Scientist: A lysine stands out on one strand of this target, a charged tip among greasy neighbors. The protein is a DUF2141 domain-containing protein from Gammaproteobacteria.

The target sequence is MNLKFSLLTGNVLALSLLSTGVFSQNIKVNLTEVLSEKGQLMVAVYNKQDHWLSDKPTEIFAQKIISLEGQITNKTLQFTLELPEGEYALYLFQDKDNNGELKSNWIGIPKEPVGTSNNAKGTMGPPKYKDASFQVAAEDIVQNITLANMD

The starting minibinder, 65 residues long, is EKEIEVEVILYSEKDNSIMIYRPTFKSDDDDDDEDSLIRRAFRFILKIARSSGFKIYAVSIFIFQ

Backbone model:
């Protein structure tokens, strides 16, 4: 049985509850070789090897979208991710035309700048999930990622 | 086996960005009914909503059997 509930709230609805829980740890990402402020950075967070680099939204645990104009200093962008404890791998790309997608062919050879957690590189293809994966635990972590600029 | 997929779309005031979470909750030996999964989904949503600087723009819950 498939049952679908959608709740769309504007800035008017604020959910306020008394709680002392802590959601997540911060992952600080230092992204270098950001050669252009054009477009936005699309960050995809995967938490399963079988889903690695999938473009299906249901197979991507989390996404972050950052507008780049005015945000780059010395070819560097710093941002944070708030993730619950667990294992993750990051894939990110610069979407220079702001269409929200790494062109429809990004599963093959990307045509926009890309980066991967642990700065993982592929040998004969895309980086492997196991090389990109990292653990989020009690302490905050840092990911240093160099964008691979294609042309 | 029951499964709940959630999508939460947030605006992060911390860095003026959009954040989207898509957790999945599946029944296992300890959580074998739908109400328990829905409760876990709400706890996740509430924890995100209390995180610094987030505003919730949309929540979708999908229940699969």
């Amino acid at each position: 049985m498939n049952l679908k509930f959608s709740l769309l709230t504007g800035n008017v609805l604020a959910l306020s509850l008394l709680s002392t829980g802590v959601f997540s740890q911060n992952i600080k990402v230092n992204l270098t070789e950001v050669l252009s402020e054009k477009g936005q950075l699309m960050v995809a967070v995967y938490n399963k090897q079988d889903h690695w680099l999938s473009d299906k939204p249901t197979e991507i645990f989390a996404q972050k979208i950052i507008s780049l104009e005015g945000q780059i200093t010395n070819k560097t962008l710093q941002f944070t991710l708030e993730l619950p404890e667990g294992e993750y791998a990051l894939y990110l790309f610069q979407d220079k035309d702001n269409n929200g997608e790494l062109k429809s062919n990004w599963i093959g050879i990307p045509k926009e700048p890309v980066g991967t957690s642990n700065n993982a590189k592929g040998t004969m293809g895309p980086p492997k999930y196991k090389d990109a994966s990292f653990q989020v635990a009690a302490e905050d972590i840092v990911q240093n990622i160099t964008l691979a600029n294609m042309d | 086996e029951k499964e709940i997929e959630v999508e939460v779309i947030l605006y992060s005031e911390k860095d003026n960005s959009i954040m989207i979470y898509r957790p999945t909750f599946k029944s296992d030996d300890d959580d074998d009914d739908e109400d328990s999964l829905i409760r876990r989904a709400f706890r996740f949503i509430l924890k995100i909503a209390r995180s610094s600087g987030f505003k919730i723009y949309a929540v979708s819950i999908f229940i699969f059997q």

How do they meet?

Colleague: That lysine is target K64, and it forms a salt bridge with binder D15. The binder's second strand pairs with the target backbone at Q63 and I65, its fourth strand pairs at L3, F5 and L7, and its helix rests against target F23. All structures and effects here come from prediction, and none is confirmed by experiment. Each variant is built on the best design so far and compared with it.

Scientist: What happens with M to Y at position 19, I to D at 48, R to N at 50 and F to L at 64?

Colleague: The calculation strongly disfavors them. Originally, binder M19 lies against target K64 and L81, binder I48 against target F23, and binder F64 against target N2, while binder R50 hydrogen-bonds to target S19. The variant has no reliable placement. A charge beside the target's aromatic ring could be costly, but no single substitution can be blamed.

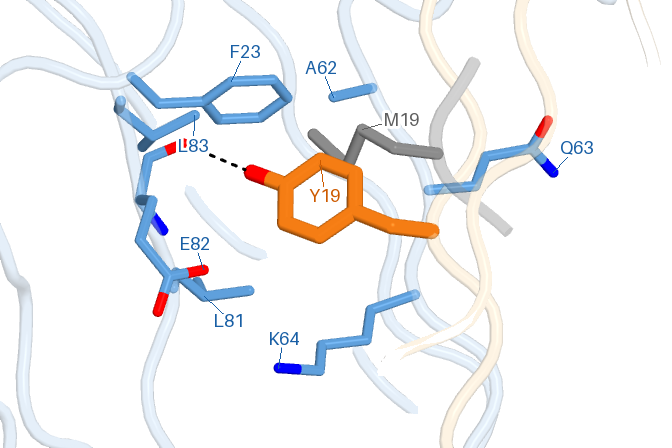
M to Y at position 19 near target K64 and L81, with the old side chain gray, the new one orange and target residues blue. Dashes in these pictures mark polar contacts in a single prediction; a bond that most other predictions lack is treated as absent in the text.

Scientist: And R to E at position 39 with L to D at 46?

Colleague: The predicted effect is neutral, so the starting design stays. Binder position 39 has no lasting contact either way. The aspartate gives up the leucine's contact with target L17, and binder Y21 leaves target F23, which suggests neither contact matters much.

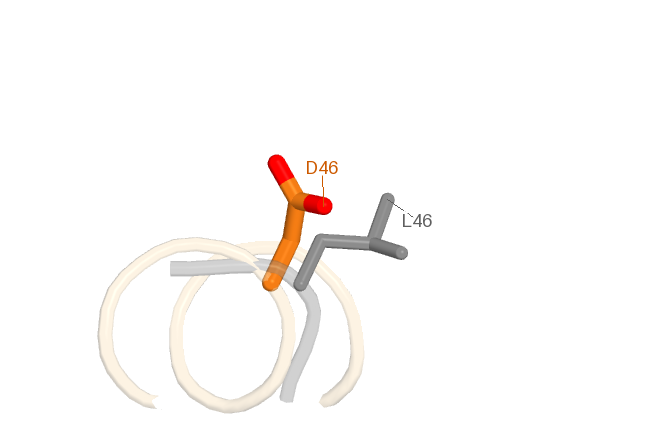
L to D at position 46, with the old binder laid onto the new pose and no target residue near enough to draw.

Scientist: How about I to M at position 20, Y to F at 21, R to A at 22 and K to R at 47?

Colleague: That variant is far less likely to bind, by the model. Binder I20 pairs with target Q63, and binder K47 touches target F23. Binder Y21 hydrogen-bonds to the backbone of target E82, and binder R22 to target P57 and Q63. Phenylalanine lacks the hydroxyl and alanine the guanidinium, which may explain why no dependable pose emerges.

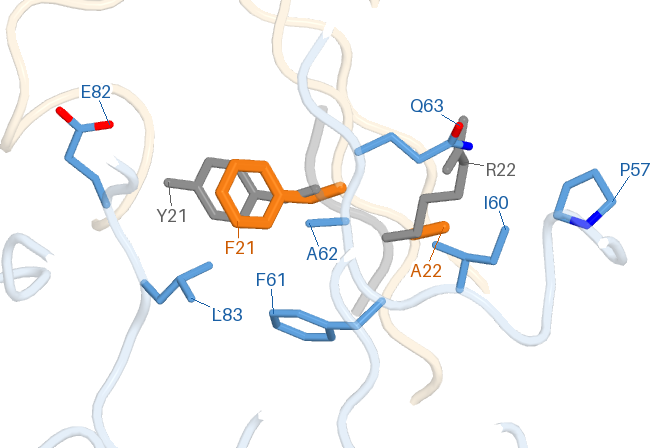
Y to F at position 21 and R to A at 22, near target P57, Q63 and E82.

Scientist: What of P to I at position 23 and Q to W at 65?

Colleague: They are predicted to diminish binding. The isoleucine settles against target F61, which the proline only grazes. However, the tryptophan loses the glutamine's faint contact with target M1, and binder I20 stops packing against target Q63. Replacing proline might loosen the loop, though the contacts give no clear cause.

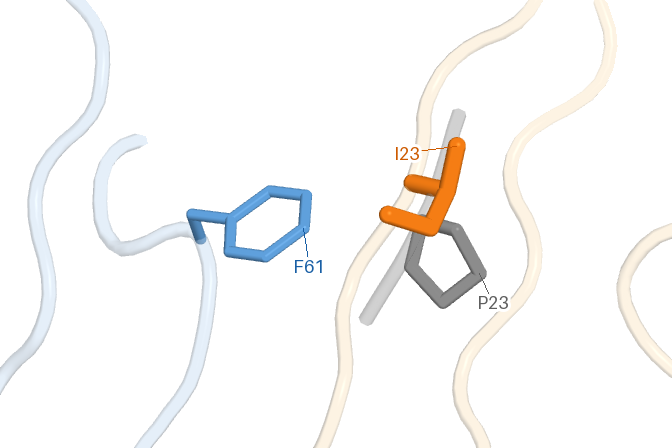
P to I at position 23, beside target F61.

Scientist: Suppose we change S to A at position 17 and K to M at 47.

Colleague: The predicted effect is positive, and this becomes the best design so far. The alanine sits against target K64 and I66, as the serine did. Where the lysine reached only target F23, the methionine also reaches V22, S24 and P84. A flexible, uncharged chain plausibly suits that mostly nonpolar patch. Binder D15 also gains contact with target F79 and a hydrogen bond to the T80 backbone, so the credit may be shared.

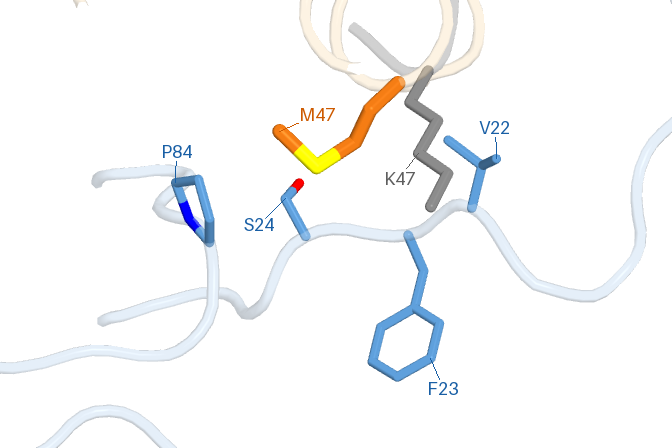
K to M at position 47, with target V22, F23, S24 and P84.

Scientist: Now E to D at position 5, M to E at 19, S to A at 51 and F to R at 62?

Colleague: The set is computed to be unfavorable. Binder E19 makes a salt bridge with target K64 but abandons L81, and binder R62 loses the phenylalanine's packing on target K4, where like charges could repel. Binder D5 is out of contact. Binder A51 reaches target E82, but binder Y21 and F54 lose interactions with that glutamate. The added salt bridge apparently cannot offset the rest.

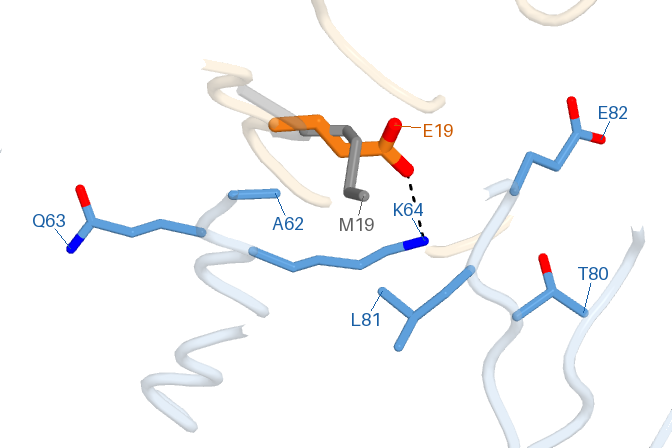
M to E at position 19, near target K64 and L81.

Scientist: What do S to N at position 51 and K to R at 55 do?

Colleague: They are favored by the calculation, and both carry forward. Binder position 51 trades a glancing contact with target S24 for one with E82, and position 55 has no persistent contact before or after. Binder R50 now leans on target F23, but these small shifts hardly explain the gain.

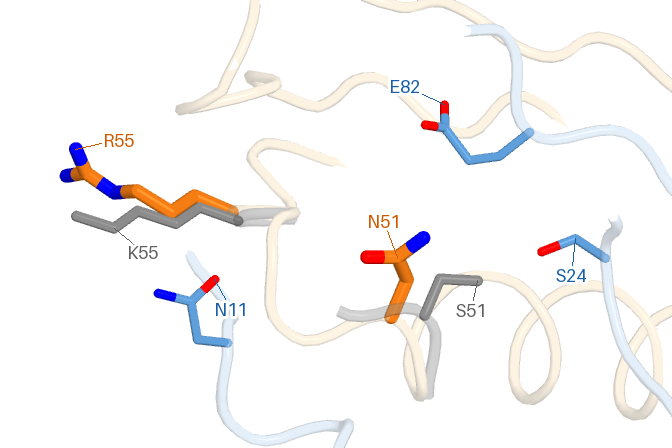
S to N at position 51 and K to R at 55, with target N11, S24 and E82.

Scientist: And R to W at position 22 with M to L at 47?

Colleague: The predicted effect is negative. The tryptophan spreads across target P57 and I60 through Q63, but lacks the arginine's hydrogen bond to Q63. The leucine retains target F23 while losing S24 and P84, perhaps because a branched chain reaches less far. Binder I63 also loses its backbone pairing with target L3.

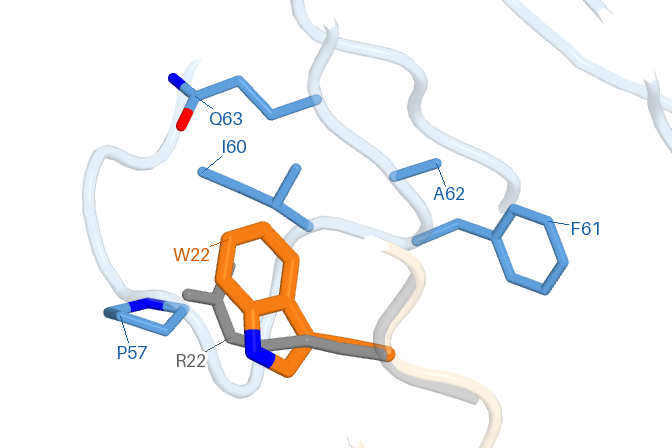
R to W at position 22, against target P57, I60, F61, A62 and Q63.

Scientist: Consider S to D at position 12, I to T at 18, R to A at 43 and L to D at 46.

Colleague: Together they are predicted to boost binding, making this the best design so far. Binder S12 only brushed target K64, whereas D12 packs against it and forms a salt bridge, despite the like charge of target E82 nearby. Binder A43 nestles against target T20 and V22, where arginine had no stable contact. Binder T18 keeps the backbone bond to target I65, and binder D46 gives up packing on target L18. The new charge pair and closer helix fit are plausible causes, though neither is isolated.

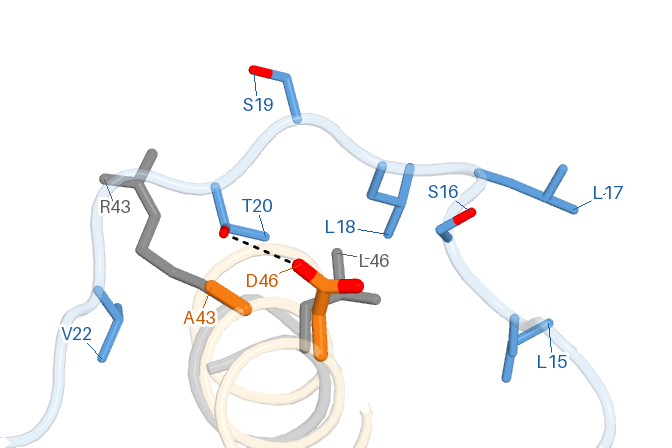
L to D at position 46 and R to A at 43, near target L18, T20 and V22.

Scientist: What about N to K at position 16 with R to E at 39?

Colleague: The pair is computed to be highly unfavorable. Binder N16 skims target I65, I66, S67 and Q71, while neither new side chain holds a contact. Binder K14 loses its hydrogen bond to target T80. Those losses seem too modest to account for such a drop.

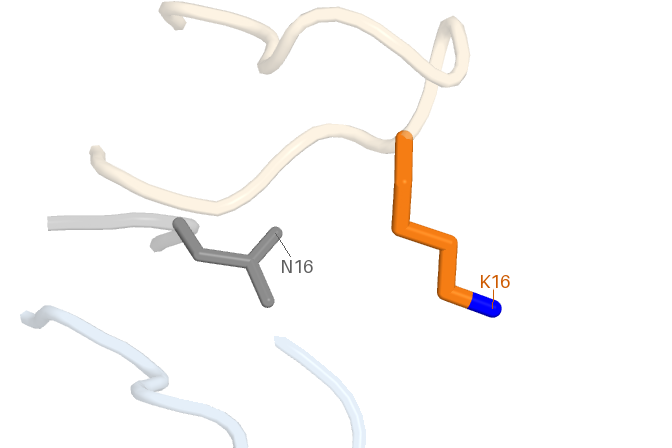
N to K at position 16, with the old binder laid onto the new pose and no target residue within drawing range.

Scientist: And E to V at position 13 with R to E at 39?

Colleague: The calculation is indifferent, so neither is kept. Neither binder position engages the target consistently, before or after, although binder K14 gains packing on target T80. The glutamate at 39 again looks tolerable.

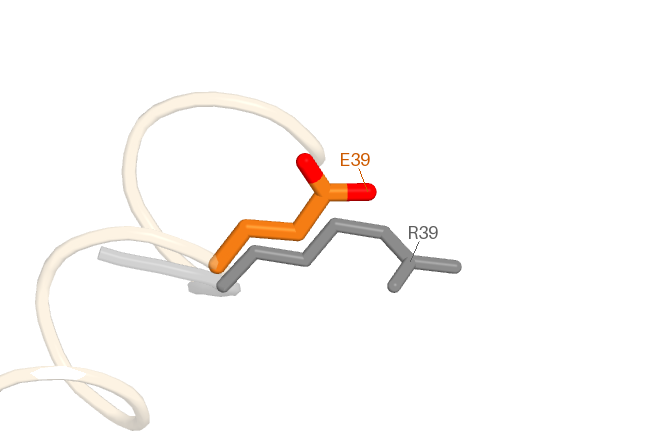
R to E at position 39, with no target residue close enough to show.

Scientist: How do D to L at position 15 and F to Y at 64 fare?

Colleague: They are predicted to diminish binding sharply. Binder D15 bridges to target K64, touches F79 and hydrogen-bonds to the T80 backbone. Leucine cannot pair with a charge, and it turns toward target I66 and Q71. Binder D12 loses its salt bridge too, and binder Y64 only skims target N2. Dismantling the acidic pair around the target's lysine is a likely cost.

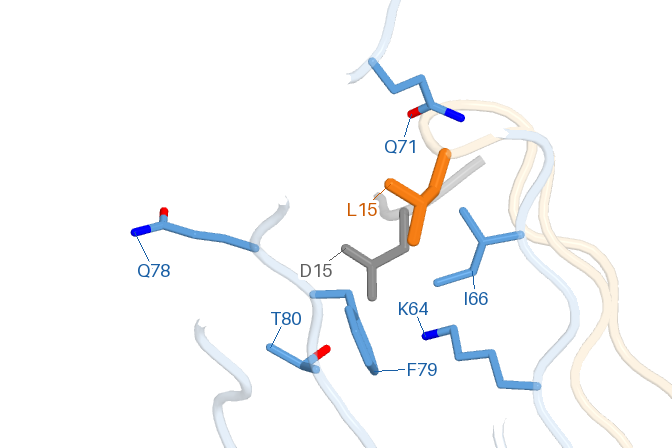
D to L at position 15, with target K64, I66, Q71, F79 and T80.

Scientist: Take D to E at position 15, R to K at 22, F to R at 42 and A to L at 58.

Colleague: The predicted effect is strongly negative. Binder E15 keeps the salt bridge with target K64, but neither it nor binder D12 packs against that lysine now. Binder K22 keeps the backbone bond to target F61 while losing P57 and Q63. Binder R42 forfeits the phenylalanine's contact with target L18, and position 58 remains peripheral. Even substitutions that preserve charge can alter the fit.

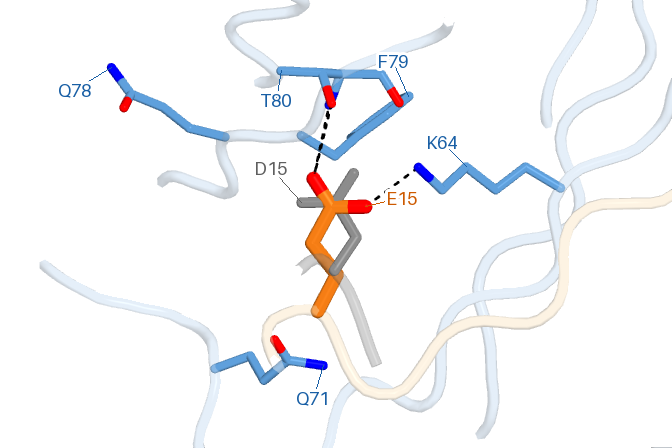
D to E at position 15, near target K64, Q71, F79 and T80.

Scientist: What follows from A to M at position 17, F to Y at 42, F to L at 54 and S to K at 60?

Colleague: The variant is much less likely to bind, by the model. Binder M17 still touches target K64 and I66, but binder D12 loses its salt bridge, possibly through crowding. Binder Y42 leaves target L18, and binder L54 leaves target E82. Binder K60 exchanges the serine's hydrogen bond to target S6 for packing on F5.

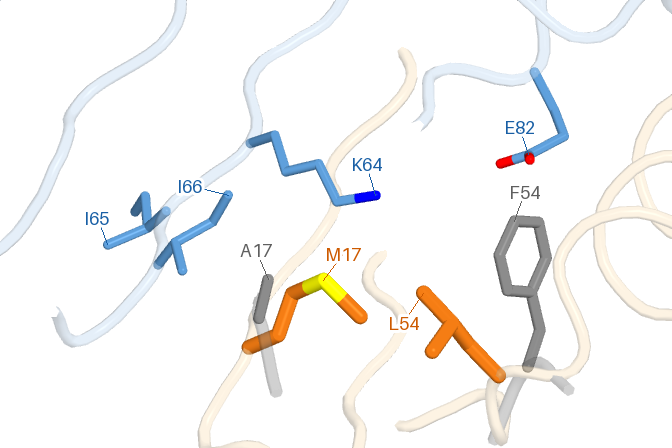
A to M at position 17 and F to L at 54, with target K64, I66 and E82.

Scientist: And N to K at position 16 with M to I at 19?

Colleague: Predicted binding is essentially unchanged, and neither is adopted. Binder K16 now pairs its backbone with target S67 and rests on Q71. Binder I19 keeps target K64 but loses L81, so that contact seems dispensable here.

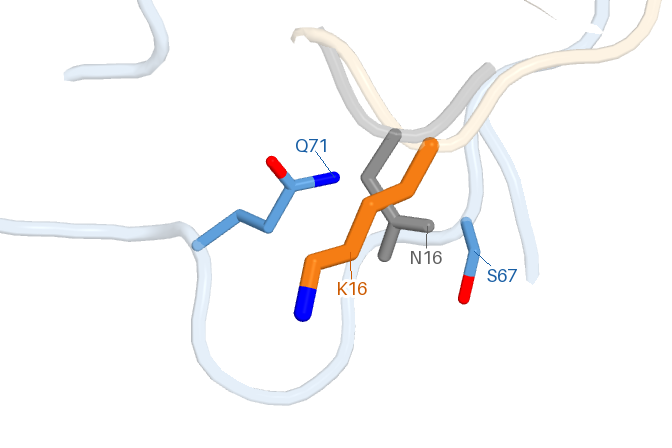
N to K at position 16, beside target S67 and Q71.

Scientist: What about D to E at position 15 with I to T at 63?

Colleague: The calculation heavily disfavors them. Binder E15 adds hydrogen bonds to target Q71 and T80, yet again loses the aspartate's packing on K64. Binder T63 loses the backbone bond to target L3. Either the longer acid or the frayed strand pairing could be responsible.

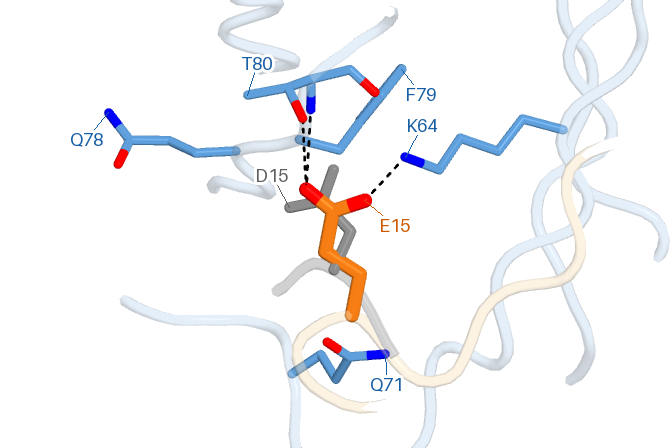
D to E at position 15, among target K64, Q71, F79 and T80.

Scientist: And N to K at position 16 with F to Y at 62?

Colleague: The effect is computed to be negligible, so the best design so far stands. Binder K16 again engages target S67 and Q71. Binder Y62 preserves the ring's packing on target K4 and adds a hydrogen bond, without evident benefit. The lysine at 16 and glutamate at 39 each appear tolerated in other variants, leaving their joint drop unexplained.

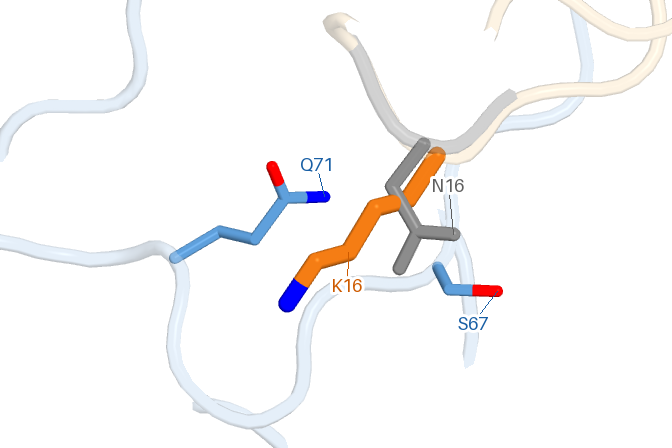
N to K at position 16, with target S67 and Q71.

Scientist: How about A to L at position 43, I to Q at 61, I to R at 63 and F to S at 64?

Colleague: They are predicted to diminish binding greatly, and the pose moves. Binder positions 61 and 63 lose their backbone bonds to target F5 and L3, binder S64 leaves target N2, and binder L43 loses target T20 and V22. Isoleucine favors strand structure, so replacing both may undermine the pairing.

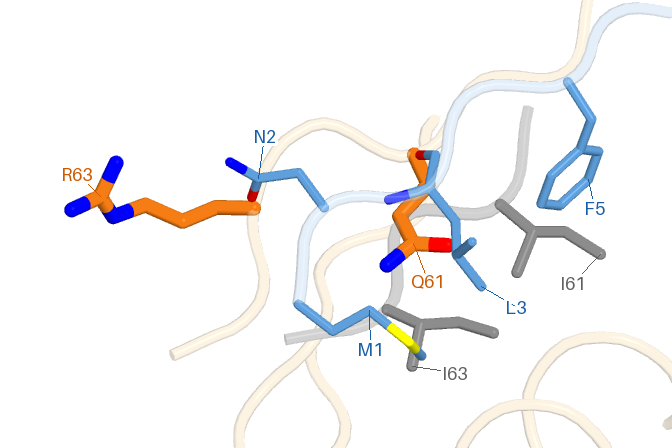
I to Q at position 61 and I to R at 63, near target M1, N2, L3 and F5.

Scientist: Which design comes out best overall?

Colleague: The one carrying binder D12, A17, T18, A43, D46, M47, N51 and R55. It has a confidently modelled interface and is far more likely to bind than the start, by the model.

Its sequence is EKEIEVEVILYDEKDNATMIYRPTFKSDDDDDDEDSLIRRAFAFIDMIARNSGFRIYAVSIFIFQ

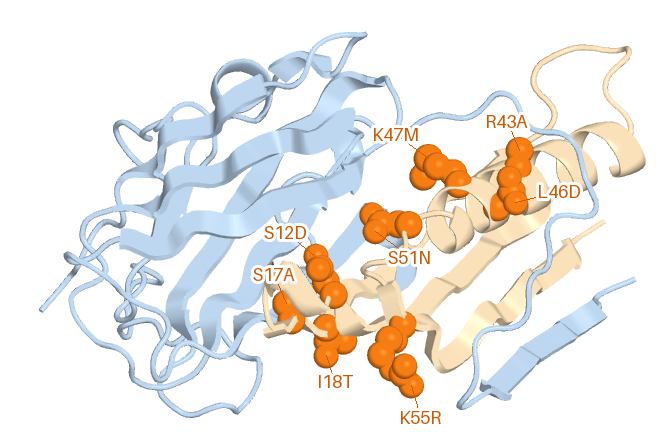
The whole final complex, with the target pale blue, the binder pale orange and side chains that differ from the start as orange spheres.

Scientist: So what does this target want from a binder?

Colleague: The predictions favor pairing along both target strands, through binder positions 18, 20 and 22 on one and 59, 61 and 63 on the other, with isoleucine at 61 and 63. Around target K64, they favor aspartates at binder positions 12 and 15, a small residue at 17 and methionine or isoleucine at 19. Binder Y21 and R22 supply hydrogen bonds, and an aromatic ring at 62 lies along target K4. On the binder's helix, F42, a small A43 and a flexible M47 suit the largely nonpolar stretch from target L18 to F23.

These preferences are inferred from grouped substitutions. On that basis, the predictions argue against replacing binder D15 or R22, adding bulk at 17, or putting polar residues at 61 and 63. They also give little reason to chase extra contacts at the expense of the existing salt bridges and strand pairing.